# Shaping an antibody interface against a RelE/ParE toxin

The target is a type II toxin-antitoxin system RelE/ParE family toxin from Niveispirillum, possibly a single domain of it: MPLVEFSQQADRDLIIIWRFIADNNKAAADALVRKLGKSARLYAQNPAMGRLSPQLGADIRCFPLGRYLIFYRPQPDGILVIRILHAARDIDAEFPHD

The starting binder is an antibody Fv: VH: QVQLQQSGAELSKPGASVKMSCKASGYTFTSNYMHWIKQRPGQGLEWIGYIEPGDGKTEYNQNFKDKATLTADKSSSTAYMELSSLTSEDSAVYYCARDNYGLDYWGQGTTLTVSS VL: DIQLTQSPSSLAVSAGDNVTMSCKSSQSLLLELLRKNLLAWYQQKPGQSPKLLIYWASNRYSGVPDRFTGSGSGTDFTLTISRVQVEDLAIYYCHQDYSKATFGGGTKLEIK

The two are predicted to dock like this:
Amino acid sequence: MPLVEFSQQADRDLIIIWRFIADNNKAAADALVRKLGKSARLYAQNPAMGRLSPQLGADIRCFPLGRYLIFYRPQPDGILVIRILHAARDIDAEFPHD
Amino acid sequence: QVQLQQSGAELSKPGASVKMSCKASGYTFTSNYMHWIKQRPGQGLEWIGYIEPGDGKTEYNQNFKDKATLTADKSSSTAYMELSSLTSEDSAVYYCARDNYGLDYWGQGTTLTVSS
Amino acid sequence: DIQLTQSPSSLAVSAGDNVTMSCKSSQSLLLELLRKNLLAWYQQKPGQSPKLLIYWASNRYSGVPDRFTGSGSGTDFTLTISRVQVEDLAIYYCHQDYSKATFGGGTKLEIK
């Protein structure tokens, strides 16, 4: 089964998003996390499906989920989710430069 | 380096309002939620609320919903808290703190004294 | 609201002792979908702002000495300080951000 892994930063990103929604609607927050998990498993089966984002780093790809963008790197056995960011944010500022 | 610089001590009278500031530097201001925390003399920490600086969305402790108003100015990287209808119960140190892996950076605190 | 109860409220120990303090939550802080306990520990030395020690119940924040250990899950959490040093004199607070953040009442650590 293809692996979906989350970086520590992606875990933080998702917890902050979940908590913000859950403070008013826990069911909606839980639903978002479940949708992300389902979509990430789909992309783990076909890692080239996501849109290339080479301006953010080599081999970084992304897919949308609602108003969020999920950034990942393909892996031999699936994907590594590296960031989860609101689509309207300054995405260049959220990525470290090599 | 990350720094949260809060505005100076305030002396106010009952019934007035006060607005204090928290200027962020060393990181992208809109990347992290900003929290505010109250600490009365000799007492523990009490969460007031947070703001998402990017879109201005807020969440409040119910006890502060009619007391505190949180705003942010992206252009100056500054978060603000306004306290209204001041009473002696509002005399405390007020902290701003950045939400990251927990509240990882705190301002130095702003002391508010409300006296007649 | 989620209540956090810390015990003991204060304790005094000798330098070099090991100490343990408790934080109990009225509700589980385990976010099961992500397998994370949304509980943190803060240290506040006299006259200073609080400082993050532990996040997600057991993760030591950068720069925190390894003598500070967080453990526990669900509703029961523990902060352990091994080989207590004089500079560890502080009040220690637990904090949850599972639902509308709250702080515990604190545990005051004194060095005799």

The site is largely helical. Nonpolar L14, I15, I16, W18, F20 and V33 lie among charged D11, R12, R19 and D23, with E94 and the loop residue R89 at the heavy-chain end. Binder residues carry H: or L: for the heavy or light chain, target residues have no prefix, and numbering is sequential along each chain.

All structures and binding outcomes here are computed predictions, not measurements. Each mutant is compared with the working design, the best one so far.

## 1. H:K57N and L:L33G

Problem: H:K57 in CDR-H2 rests on F20, near the like-charged R67, and L:L33 in CDR-L1 touches V33. With H:K57N and L:L33G, is the binder predicted to bind more tightly?

Solution: No, predicted binding is far weaker, and no reliable pose emerges. Both replacements remove nonpolar surface, which may outweigh any relief from charge repulsion. The starting binder remains the working design.

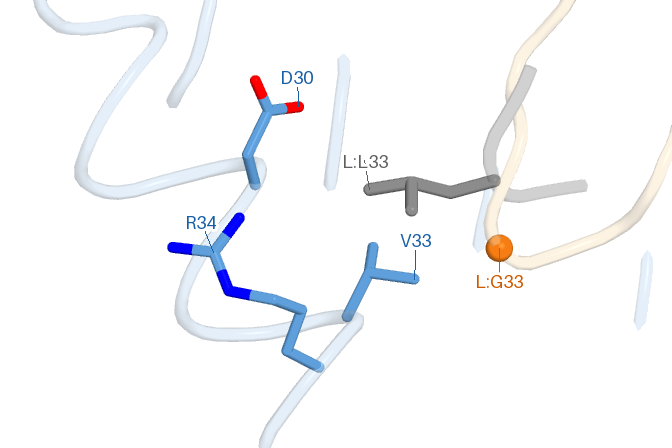
L:L33G beside D30, V33 and R34, with the old side chain gray, the new one orange and target residues blue. Here and below, any dashes link polar atoms that lie close in one sampled model; the text goes by what most predictions agree on, which may be fewer bonds.

## 2. H:K57E, H:N100D and H:G102A

Problem: H:K57 leans on F20. In CDR-H3, H:N100 lies against R12 and hydrogen bonds to it, while H:G102 has no consistent contact. What do H:K57E, H:N100D and H:G102A do to predicted affinity?

Solution: They lower it sharply and are dropped. Acids near R67 and R12 look attractive, but the complex is too uncertain to show new contacts. Burying charge or restricting a flexible glycine could each be costly.

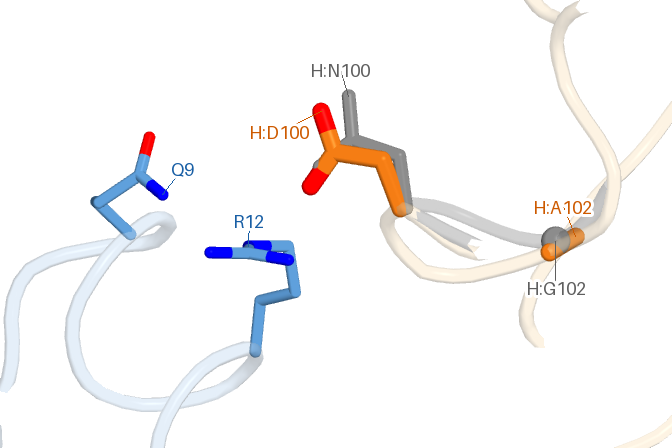
H:N100D and H:G102A near Q9 and R12, overlaid on the earlier pose.

## 3. H:T28Y, L:L31D and L:Y98N

Problem: H:T28 in CDR-H1 grazes A93. L:L31 in CDR-L1 covers I15 and W18, and L:Y98 in CDR-L3 meets W18 and K26. Do H:T28Y, L:L31D and L:Y98N make a stronger or weaker candidate?

Solution: Much weaker, the prediction suggests, with no dependable pose, so none is kept. Both partners of W18 become polar, plausibly leaving its ring poorly covered, although H:T28Y may also contribute.

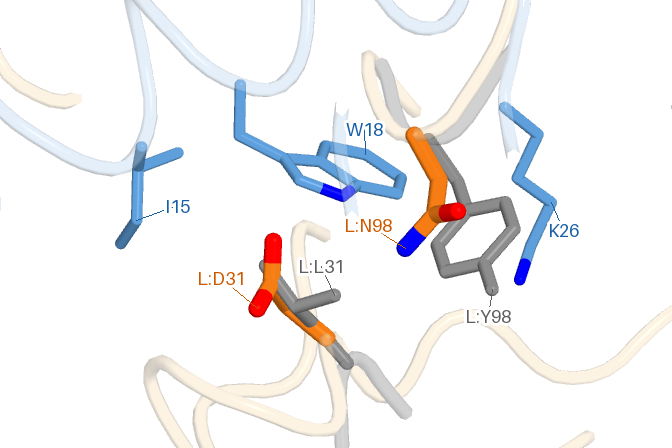
L:Y98N and L:L31D near I15, W18 and K26, overlaid on the earlier pose.

## 4. L:L34W and L:S99H

Problem: L:L34 in CDR-L1 sits against L14 and I15, and L:S99 in CDR-L3 only brushes D23. What verdict do you give L:L34W with L:S99H?

Solution: Unfavorable: predicted binding goes down, and the pair is set aside. The binder's placement is uncertain. Tryptophan may be too bulky for the leucine's space, but its effect cannot be separated from the histidine's.

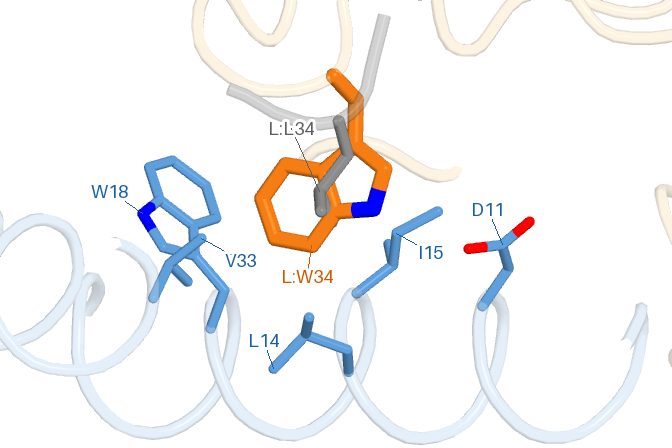
L:L34W among D11, L14, I15, W18 and V33.

## 5. H:T28H, L:L31F and L:Y98F

Problem: H:T28 skims A93, L:L31 contacts I15 and W18, and L:Y98 contacts W18 and K26. How does binding shift with H:T28H, L:L31F and L:Y98F?

Solution: It is expected to weaken greatly, and the working design stands. No trustworthy pose is available to explain why. Both light-chain replacements are hydrophobic, so shape may matter around W18 as well as polarity, unless the fault lies with H:T28H.

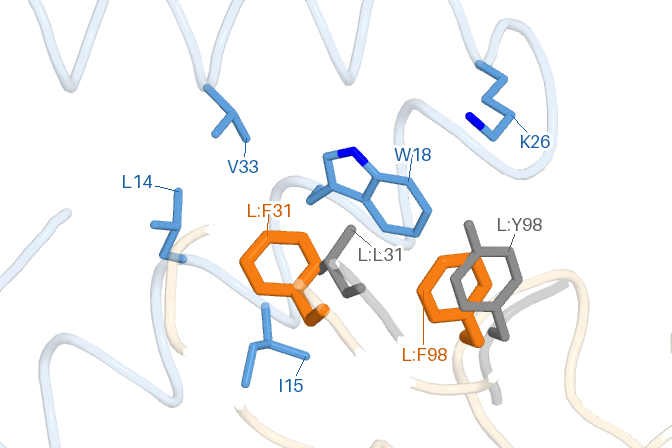
L:L31F and L:Y98F near L14, I15, W18, K26 and V33.

## 6. L:L33F

Problem: L:L33 touches V33. True or false: L:L33F favors binding?

Solution: False; predicted binding is essentially unaffected, and leucine stays. The ring reaches F6 and L14 as well as V33, while H:Y33 loses contact with F20. The position seems to have room for a larger side chain without rewarding it.

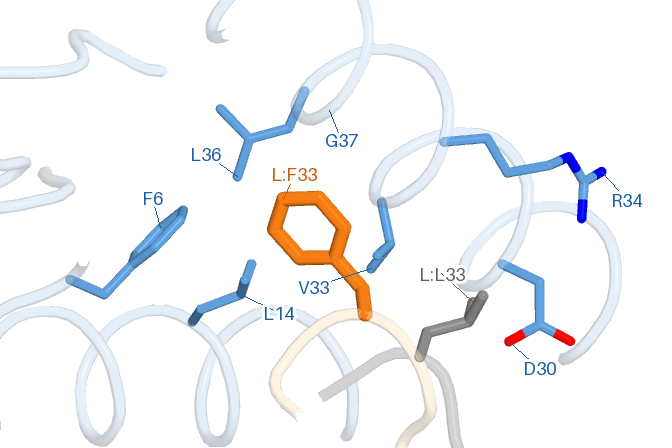
L:L33F with nearby residues including F6, L14 and V33.

## 7. H:D99I

Problem: H:D99 in CDR-H3 forms a salt bridge with R19. Does the H:D99I mutant bind more tightly in the model?

Solution: No, modeled binding is far weaker, with no settled pose, and the mutation is discarded. Isoleucine cannot pair with arginine's charge. Since this is the only change, it suggests that R19 needs an acidic partner here.

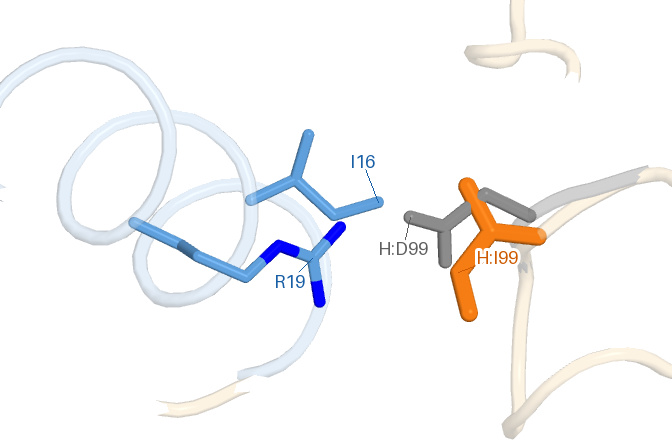
H:D99I near I16 and R19, overlaid on the earlier pose.

## 8. H:N32S and L:L31D

Problem: H:N32 in CDR-H1 has only glancing contact with R12, and L:L31 lies on I15 and W18. What do H:N32S and L:L31D do to computed affinity?

Solution: They lower it steeply and are not kept. The pose is unreliable, but L:L31D is the likelier cause: as in mutant 3, it puts a carboxylate against a nonpolar patch. It is not isolated in either case.

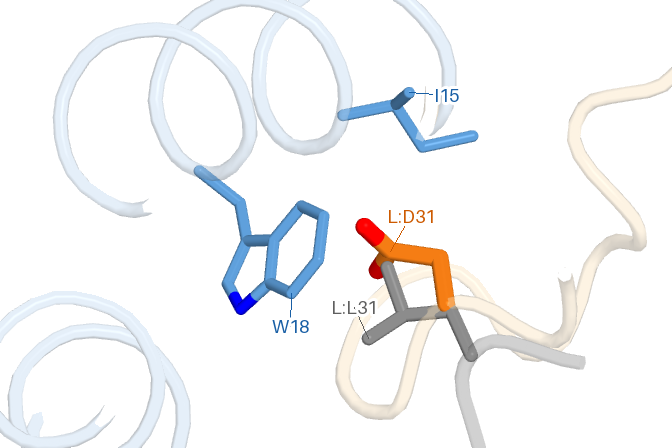
L:L31D near I15 and W18, overlaid on the earlier pose.

## 9. H:G54H and H:D55F

Problem: H:G54 and H:D55 in CDR-H2 make no lasting contact with the target. Do H:G54H and H:D55F make a stronger or weaker candidate?

Solution: Far stronger, by prediction, and this becomes the working design. H:H54 lies against R89, while H:F55 reaches F20, A88 and the strand residue H86. H:E52 now touches F20 and H:K57 hydrogen bonds to its backbone, although H:Y33 and H:Y50 leave F20 and L:K100 no longer packs against D23. The rings probably help by covering surface the loop had left unused, and they share the credit.

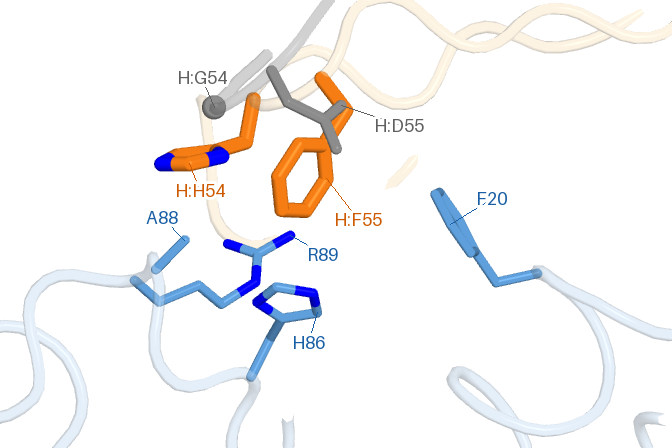
H:D55F and H:G54H with F20, H86, A88 and R89.

## 10. H:D99E

Problem: H:D99 pairs with R19 and now also hydrogen bonds to R12 through its backbone. What is your verdict on H:D99E?

Solution: Favorable: predicted binding goes up, and the working design takes on H:E99. The R19 salt bridge survives, though the R12 bond does not. H:H54 gains a hydrogen bond to the A88 backbone and H:K57 a salt bridge with D23, while the contacts of H:E52 with F20, L:Y98 with K26 and L:K100 with D23 fade. Unlike isoleucine, glutamate keeps the charge, and its extra reach may let the interface settle more comfortably.

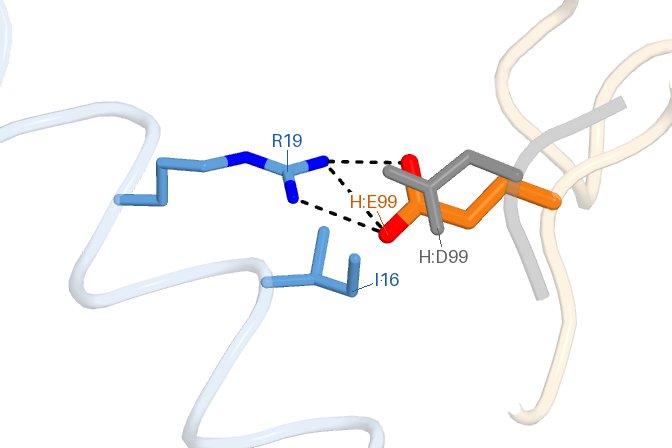
H:D99E beside I16 and R19.

## 11. H:S31A and L:L33F

Problem: H:S31 in CDR-H1 hydrogen bonds to E94, and L:L33 now rests on D30, V33 and R34. How does binding shift with H:S31A and L:L33F?

Solution: It is expected to stay put, so neither is adopted. H:A31 touches E94 without the hydrogen bond, and L:F33 turns to L14, W18 and V33. Neighbors add some packing, but the H:K57 bridge to D23 disappears. These exchanges seem to balance.

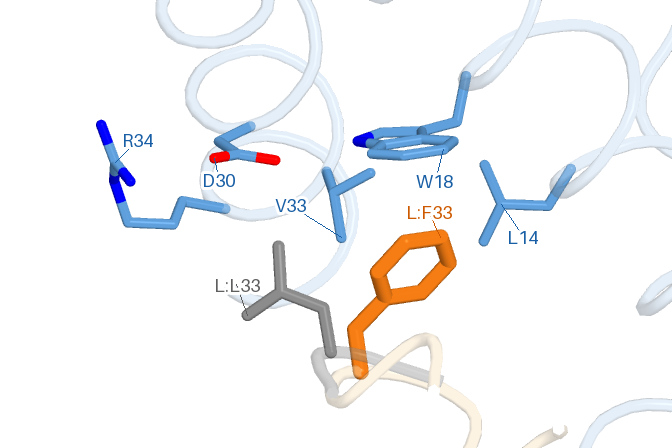
L:L33F among L14, W18, D30, V33 and R34.

## 12. H:F55S, H:K57I and L:L31F

Problem: H:F55 covers H86 and A88. H:K57 lies along F20, bonds to its backbone and pairs with D23, while L:L31 contacts W18. True or false: H:F55S, H:K57I and L:L31F together favor binding?

Solution: False; they are predicted to disfavor it strongly and are rejected. No credible pose results. Serine gives up the ring, isoleucine lacks lysine's amino group, and phenylalanine may crowd W18. Any of these could be responsible.

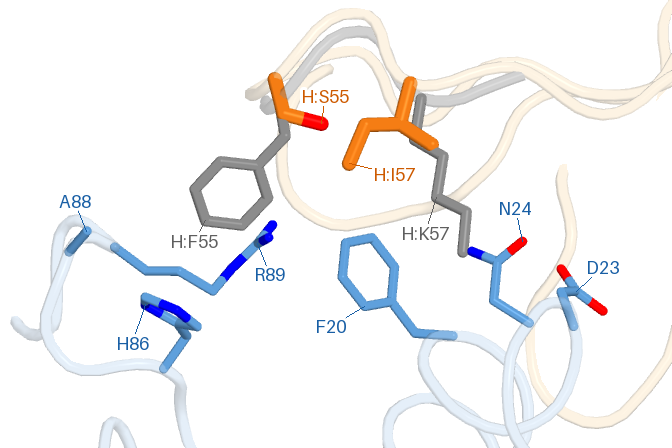
H:K57I and H:F55S near F20, D23, H86, A88 and R89, overlaid on the earlier pose.

## 13. L:L33F and L:K100R

Problem: L:L33 meets D30, V33 and R34, and L:K100 in CDR-L3 hardly reaches D23. With L:L33F and L:K100R, is tighter binding expected?

Solution: No, predicted binding is essentially unchanged, as is the working design. L:F33 again finds L14, W18 and V33, and H:K57 again loses its bridge to D23. L:R100 merely grazes D23 and N24, probably too loosely to matter.

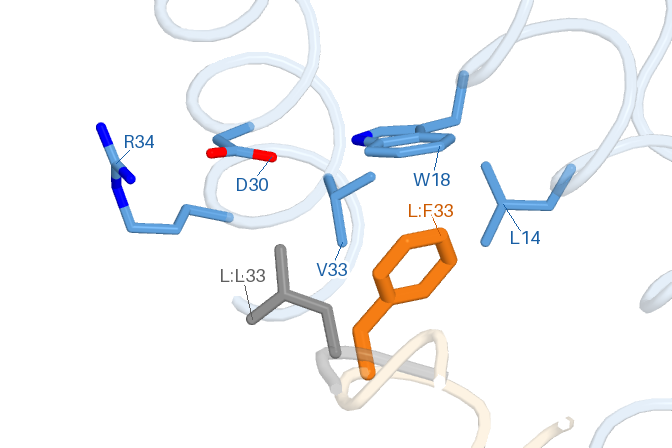
L:L33F near L14, W18, D30, V33 and R34.

## 14. H:S31A, H:Y33L and L:D97N

Problem: H:S31 hydrogen bonds to E94, and H:Y33 in CDR-H1 rests on I16 and R19. L:D97 in CDR-L3 holds R19 by a salt bridge and a backbone hydrogen bond. What do H:S31A, H:Y33L and L:D97N do to predicted affinity?

Solution: They raise it, and all three enter the working design. H:A31 touches E94, H:L33 only skims I16, R19 and F20, and L:N97 keeps just the backbone bond. H:Y50 and H:K57 lose their polar links to D23. The mutated residues' contacts do not explain the gain. CDR-H1 may sit better, since H:T28 now packs against A93 and bonds to its backbone, and H:T30 bonds to E94.

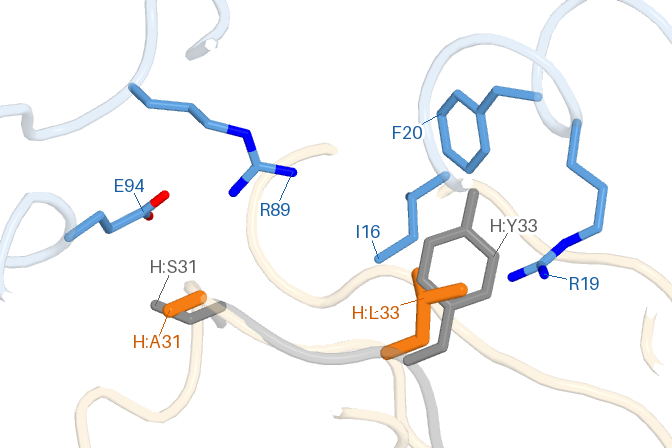
H:S31A and H:Y33L with I16, R19, F20, R89 and E94.

## 15. H:N32H and L:N97D

Problem: H:N32 brushes R12, and L:N97 bonds to R19 through its backbone. Do H:N32H and L:N97D make a stronger or weaker candidate?

Solution: Neither; the prediction is about equivalent, and they are not carried forward. H:H32 hydrogen bonds to the target's D98, and L:D97 restores its salt bridge and packing with R19. With H:E99 already pairing with R19, a second acid may add little.

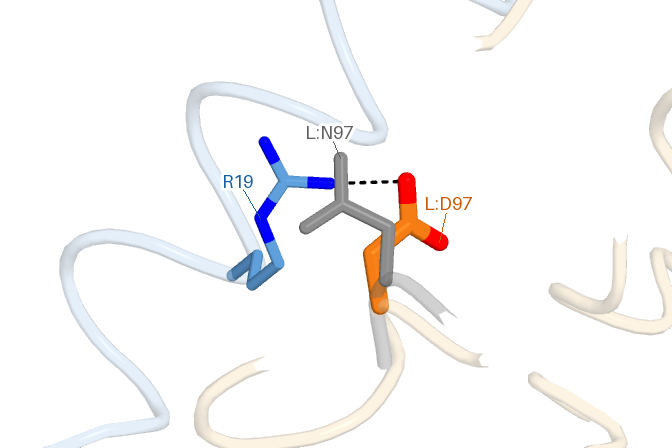
L:N97D beside R19.

## What the target wants

The best design is mutant 14, carrying H:S31A, H:Y33L, H:G54H, H:D55F, H:D99E and L:D97N. It has a confidently modeled interface and is predicted to bind far better than the start.

Its sequence is: VH: QVQLQQSGAELSKPGASVKMSCKASGYTFTANLMHWIKQRPGQGLEWIGYIEPHFGKTEYNQNFKDKATLTADKSSSTAYMELSSLTSEDSAVYYCARENYGLDYWGQGTTLTVSS VL: DIQLTQSPSSLAVSAGDNVTMSCKSSQSLLLELLRKNLLAWYQQKPGQSPKLLIYWASNRYSGVPDRFTGSGSGTDFTLTISRVQVEDLAIYYCHQNYSKATFGGGTKLEIK

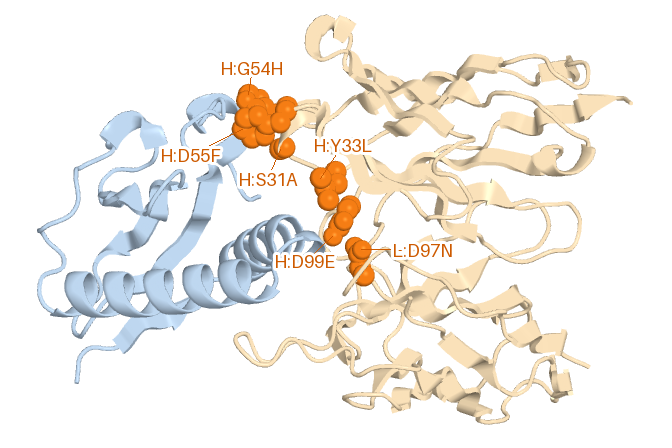
The final complex, with the target pale blue, the binder pale orange and side chains that differ from the start as orange spheres.

The predictions favor an acid at H:99 facing R19, preferably glutamate, while L:97 appears to accept asparagine or aspartate. They also favor H:H54 and H:F55 together against H86, A88 and R89, with H:E52 supplying a salt bridge to R89. Smaller side chains at H:31 and H:33 are favored as part of a combined change.

Along the helical surface, the modeled interface relies on leucines at L:31 and L:34 for L14, I15 and W18, with L:Y98 on W18 and H:K57 on F20. Every mutant altering one of these fares worse, though always alongside other mutations. L:33 tolerates leucine or phenylalanine. L:W56 and H:Y101 cover the stretch around Q8 and R12, and L:K36 pairs with D11, but replacements for these three are untested.

The predictions argue against removing the charge at H:99 and, less directly, against acidic or bulkier residues on the nonpolar patch around I15 and W18. They favor covering unused surface beside CDR-H2 over adding more contacts at L:33.